Student: What surface does this minibinder cover on the DUF6673 domain-containing protein from Thomasclavelia ramosa?

The target sequence is MSLEELKKLYDIDFEDIDFLERYYNAYTKFNNRIKSIKKDGNVIEKLKKTCEYYRKFFDEIFGNGASNKLFGNKNNIRLLEETLMTLIQENERTNERMASRRMKVQPKNRAQRRNQK

The starting binder is SEEERRRIKENLAYAQRQYDSVKRKYDYAVANGSDPMYIGSLRFRMLQYETLINIYEIYLEES

Predicted structure:
């Protein structure tokens, strides 16, 4: 799912501290859940758990029912992966923007750069 | 399928490269005493790619 499609449904702003905190907390839980999947055992069962954990992750960020609204009842692993990558990439773009602003002095009074009227 | 397995192997390689790239930035930032918030953001980006690597490894166990 593209960023444009996601933003039609949900507020996605990695510069918003409340959103960033929800994303960070949900992602940390997601990582721990994925790591808890036993290495041995049935691959199909592991993939089902992976899909379950994806859906919990999206519900924790966007609210209860979000994974059903975004993905329906189907466990489309490629769609789940694509949507996760969309969020990862937007977080990266935000980090780059924030890093760029930190290298520049915040122009609190730069409006006086003799720019006219 | 073999094509799907190839796609997953390519995505795993990409995620590993991204993890390694961010780790180099992290190591440099720590060594130079960079801002803790920036260092924290790099550590989190490593976590994001770590998760993808783990997921892709599950896919590939089907061999």

Tutor: A largely helical face, with aromatic and aliphatic side chains bordered by charged ones. The binder meets it mainly through its second helix. All structures here, and all gains, losses and ties, are computed rather than measured. We compare each candidate with the incumbent, the best binder so far.

Student: Does the candidate with Q48I and I55D bind less well than the starting design?

Tutor: Yes, far less well by prediction, and its pose changes. Binder Ile55 nestles against target Phe30, Ile34, Thr50 and Tyr54, whereas Asp55 touches only target Leu47. Position 48 leaves target Tyr23, Tyr27 and Ile88 for Phe30, Tyr54, Leu84 and Met85. A charge in a hydrophobic patch is the likely culprit, though the substitutions come together.

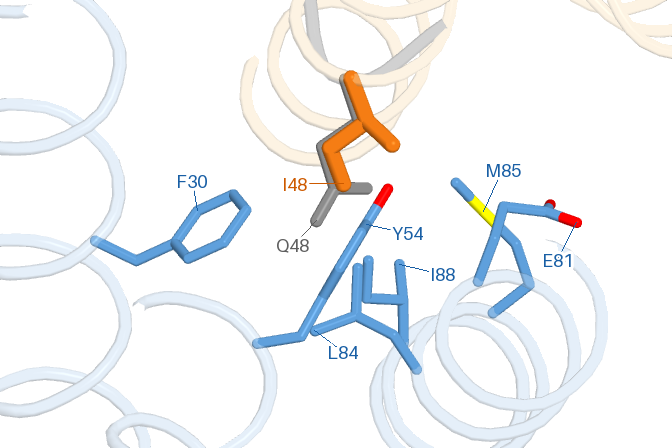
Q48I near target Phe30, Tyr54, Leu84 and Met85, with the old binder overlaid on the new pose, the old side chain gray, the new orange and target residues blue. The close-ups each come from a single predicted structure, whose polar contacts are dashed; only those that persist from model to model count as bonds in the text.

Student: What is the net effect of F44P?

Tutor: Essentially none is predicted. Binder Phe44 lies against target Tyr23, Tyr24 and Tyr27, and proline keeps only Tyr24. New contacts may compensate: binder Arg45 reaches target Asn95, and binder Gln48 hydrogen-bonds to target Asn91.

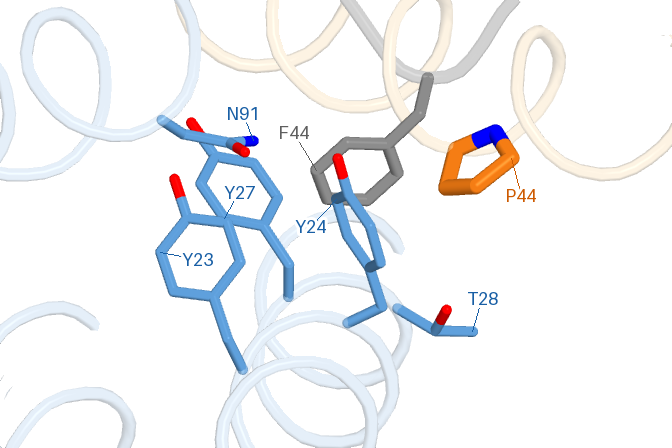
F44P beside target Tyr23, Tyr24 and Tyr27.

Student: Do R7Y and Q48E leave affinity intact?

Tutor: Yes, predicted affinity holds. In the first helix, binder Arg7 forms a salt bridge with target Glu81 but sits near the like-charged Arg78. Tyrosine only grazes them, so losing attraction and repulsion together may even out. Binder Glu48, shaped like glutamine, retains its contacts and adds a hydrogen bond to target Asn91.

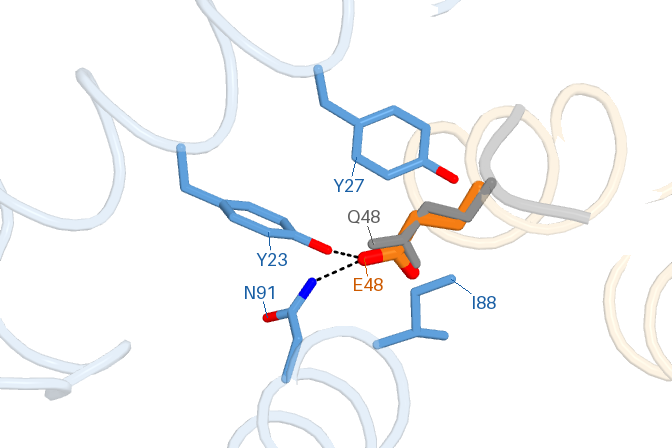
Q48E among target Tyr23, Tyr27, Ile88 and Asn91.

Student: Does the variant with Q48I and E50Y bind less well than the incumbent?

Tutor: No, about as well in the model. Binder Ile48 loses the hydrogen bond to target Tyr23 but still rests on Tyr27 and Ile88. Binder Tyr50 replaces a salt bridge to target Lys35 with packing. Since Q48I is tolerated here, I55D looks more responsible for the earlier loss.

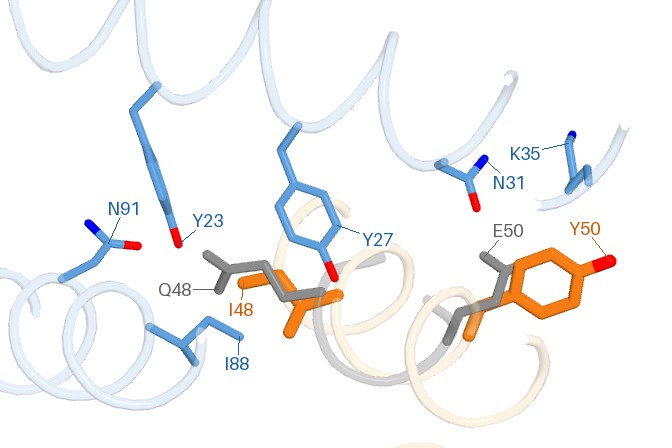
Q48I and E50Y with target Tyr23, Tyr27, Lys35 and Ile88.

Student: What does R45Y do to binding overall?

Tutor: No net effect is expected. Binder Arg45 pairs with target Glu92. Tyrosine gives up that salt bridge, but still leans on Glu92 and hydrogen-bonds to target Asn95, apparently a fair exchange.

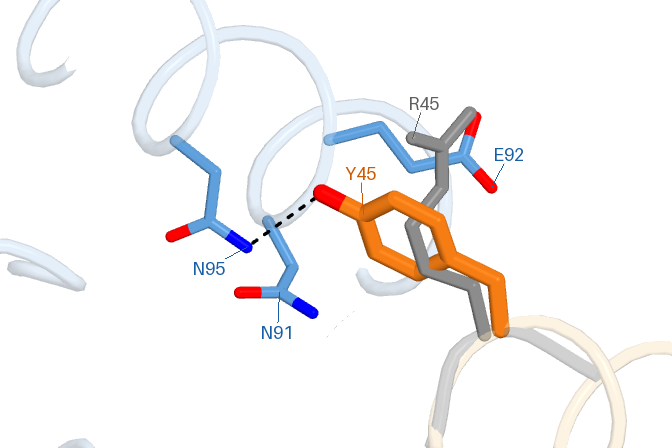
R45Y near target Glu92 and Asn95.

Student: Is affinity preserved with Y59R?

Tutor: Predicted affinity actually increases, making this the incumbent. Late in the second helix, binder Tyr59 contacts target Leu47 and Ile77. Arginine keeps Ile77 and forms a salt bridge with target Glu81, so its long chain and charged tip plausibly suit this boundary between greasy and acidic surface. The gain comes despite binder Tyr56 losing its hydrogen bond to Glu81, and binder Glu50 its bridge to target Lys35.

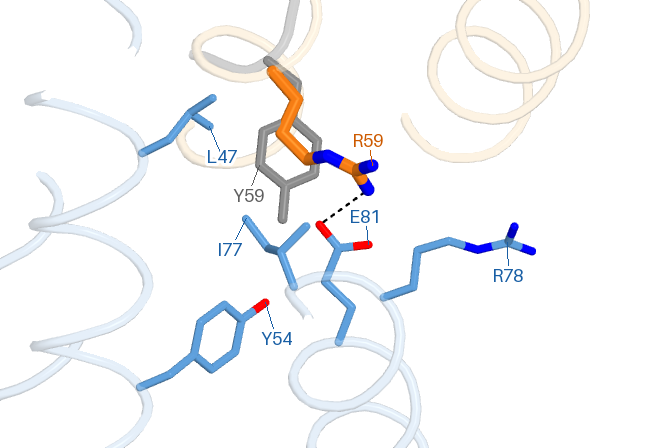
Y59R with target Leu47, Ile77, Arg78 and Glu81.

Student: Does adding L47M and E62G weaken binding?

Tutor: No, the candidate is predicted to bind better, and both substitutions carry forward. Binder Leu47 touches target Tyr27 and Asn31, and the longer, flexible methionine also reaches Thr28. Near the binder's end, Glu62 rests on target Leu47, while glycine only brushes Val43. Better packing at binder position 47 is plausible, but so is relief from removing a charge beside a hydrophobic residue. The credit can't be divided.

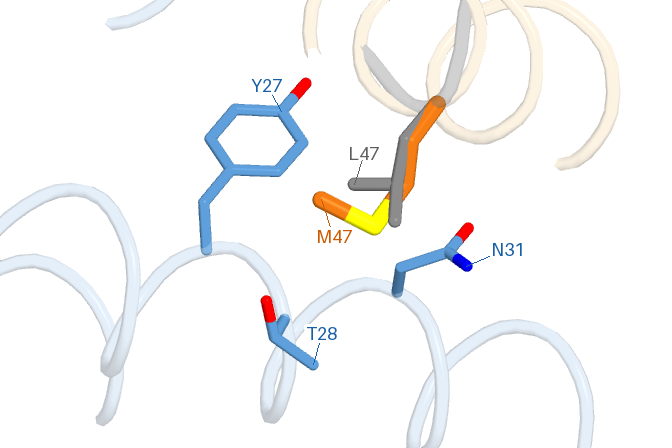
L47M against target Tyr27, Thr28 and Asn31.

Student: What is the net result of Y38R?

Tutor: No computed gain or loss. Binder Tyr38, early in the second helix, has no consistent partner. Arginine hydrogen-bonds to the backbone of target Asn115 and touches Gln116, but these lie at the chain's end, where contacts may be fleeting.

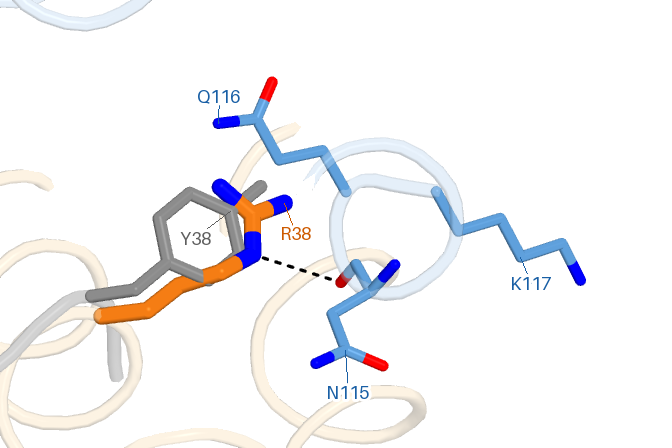
Y38R near target Asn115, Gln116 and Lys117.

Student: Does affinity survive S34D together with Y38R?

Tutor: Yes, it is predicted to stay intact. Binder position 34 is in the loop between the helices, and neither position engages the target steadily, before or after. Arg38's earlier contacts don't recur.

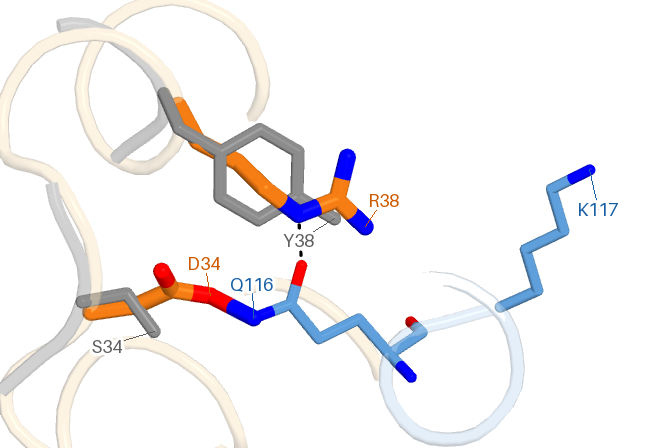
Y38R and S34D, with target Gln116 and Lys117.

Student: Does the M47H variant bind less well than the incumbent?

Tutor: Yes, less well according to the prediction. Binder Met47 spreads across target Tyr27, Thr28 and Asn31, while histidine hardly reaches Tyr27 and Asn31. A rigid, polar ring probably fits this surface less well than a pliable nonpolar chain. Methionine stays.

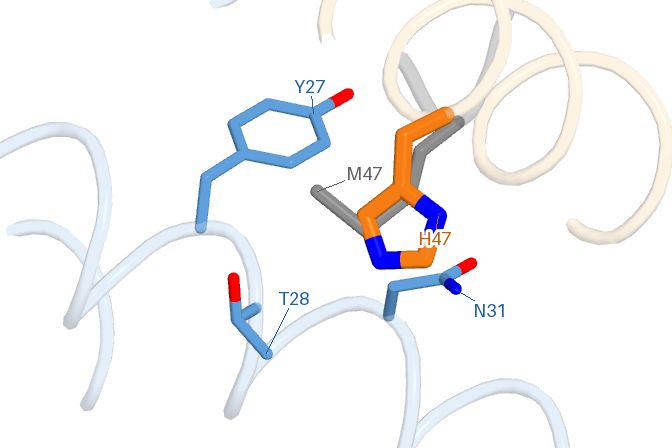
M47H beside target Tyr27, Thr28 and Asn31.

Student: What is the net effect on binding of F44N?

Tutor: The prediction is about level. Like proline, asparagine retains only target Tyr24 from the tyrosine cluster. Binder Gln48 gains packing against target Tyr23 and Tyr24 and a hydrogen bond to Asn91, perhaps covering for the missing ring.

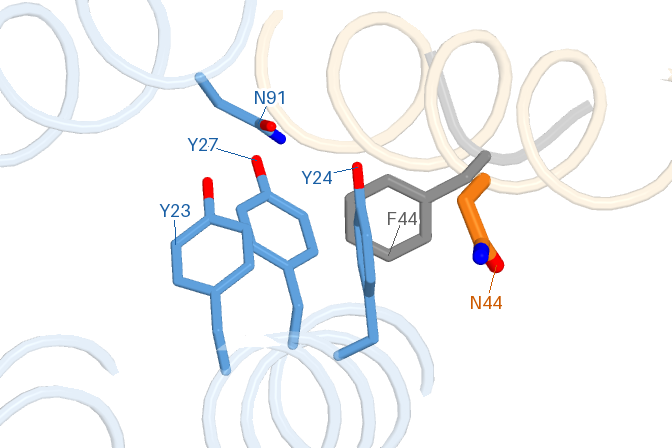
F44N with target Tyr23, Tyr24, Tyr27 and Asn91.

Student: Do Y28E and Y38R leave affinity intact?

Tutor: Yes, modelled affinity is much the same. Binder position 28, in the first helix, and position 38 have no lasting target contact as tyrosines or as charged residues, so there is probably little to lose.

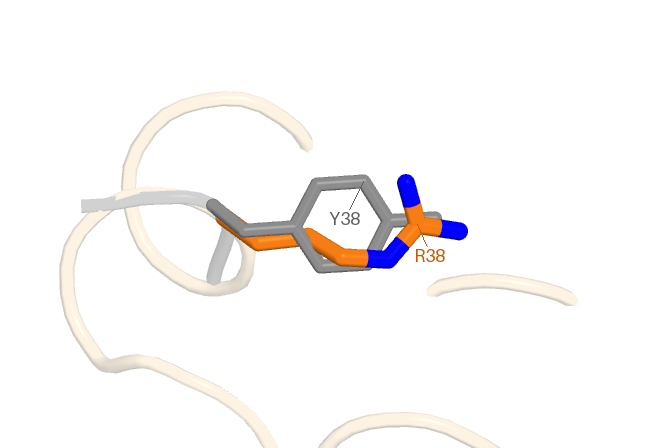
Y38R, with no target residue close enough to draw.

Student: Is binding weaker with Y38R and S41A?

Tutor: No, it is expected to be just as good. Binder Arg38 now skims target Arg114, and binder position 41 has no steady partner as serine or alanine. The target's tail seems to offer no dependable hold.

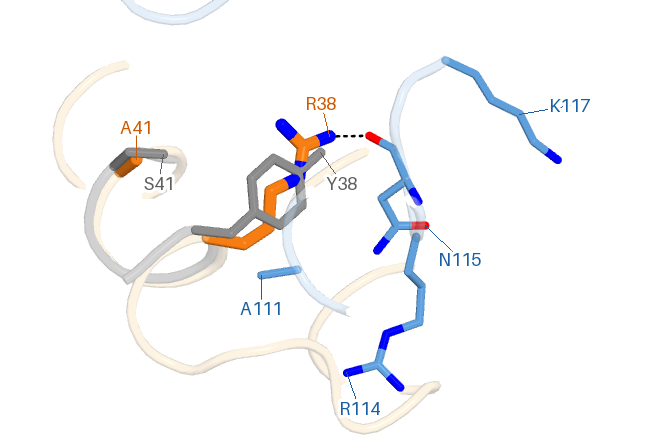
Y38R and S41A, with target Ala111, Arg114, Asn115 and Lys117.

Student: Taken together, what do E50G and Y56M do?

Tutor: They have no net predicted effect. Binder Glu50 by now only grazes target Asn31 and Lys35, so glycine forfeits little. Binder Met56 lies against target Glu81 as the tyrosine does, suggesting the ring is dispensable.

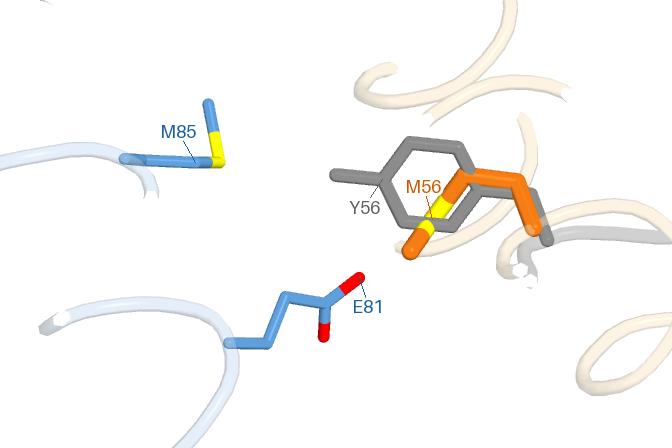
Y56M near target Glu81 and Met85.

Student: Does S41A alone keep affinity where it is?

Tutor: Yes, in the computed comparison. Alanine generally favors a helix, but neither side chain at this second-helix position engages the target, and the incumbent keeps serine.

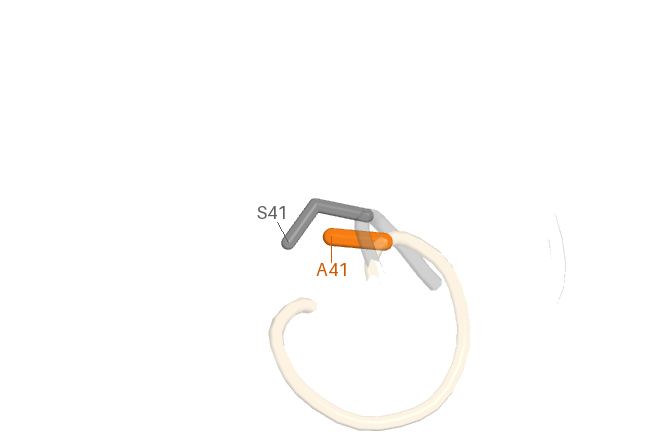
S41A, with no target residue within drawing range.

Student: Does the candidate with L52Y and E61D bind less well than the incumbent?

Tutor: Yes, the predicted loss is large. Binder Leu52 fits against target Leu84 and Ile88, whereas tyrosine loses Ile88 and meets Met85. The shorter binder Asp61 keeps the salt bridge to target Lys46 but loses Val43. Binder Met47 also slips off target Thr28, and new polar links, from binder Tyr14 to target Gln89 and binder Lys25 to target Glu96, don't make up the difference. A bulky ring may be upsetting the central fit, but neither substitution is isolated.

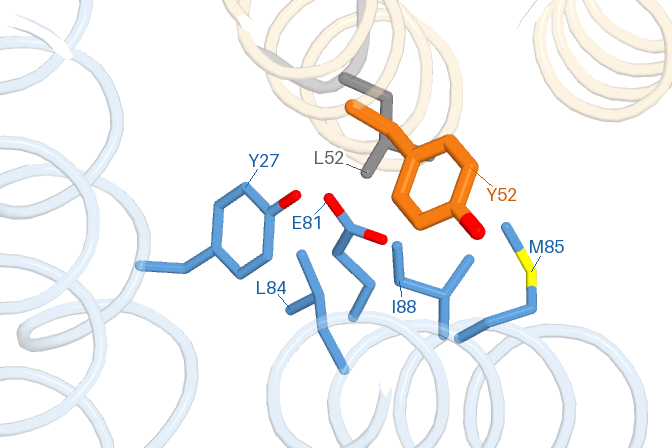
L52Y among target Tyr27, Leu84, Met85 and Ile88.

Student: Which design comes out best?

Tutor: The one carrying L47M, Y59R and E62G. It is predicted to bind better than the start, with a confidently modelled interface.

Its sequence is SEEERRRIKENLAYAQRQYDSVKRKYDYAVANGSDPMYIGSLRFRMMQYETLINIYEIRLEGS

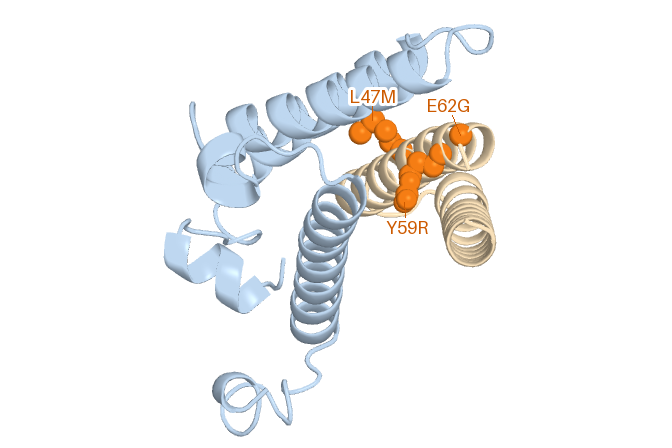
The final complex, with the target pale blue, the binder pale orange and side chains that differ from the start as orange spheres.

Student: So what does this target want from a binder?

Tutor: The predictions favor a helix with a compact, largely nonpolar center. Binder Ile55 meets target Phe30, Ile34, Thr50 and Tyr54, and binder Leu52 meets target Leu84 and Ile88. Binder Thr51 hydrogen-bonds to target Asn31, and binder Ile58 covers target Ile37, Lys46 and Leu47, though these two positions are never varied.

Beside that center, they favor a flexible hydrophobic residue at binder 47, over target Tyr27 and Thr28, and arginine at binder 59, pairing with target Glu81 despite nearby Arg78. The best design also has glycine at 62 and retains Glu61 against target Val43 and Lys46.

Binder positions 44, 45, 48, 50 and 56 tolerate different side chains, while the changes at 7, 28, 34, 38 and 41 bring no predicted benefit. Avoid histidine at 47, and be wary of charge at 55, a bulky ring at 52 and a shorter acid at 61, remembering that each of those three is seen only alongside another substitution.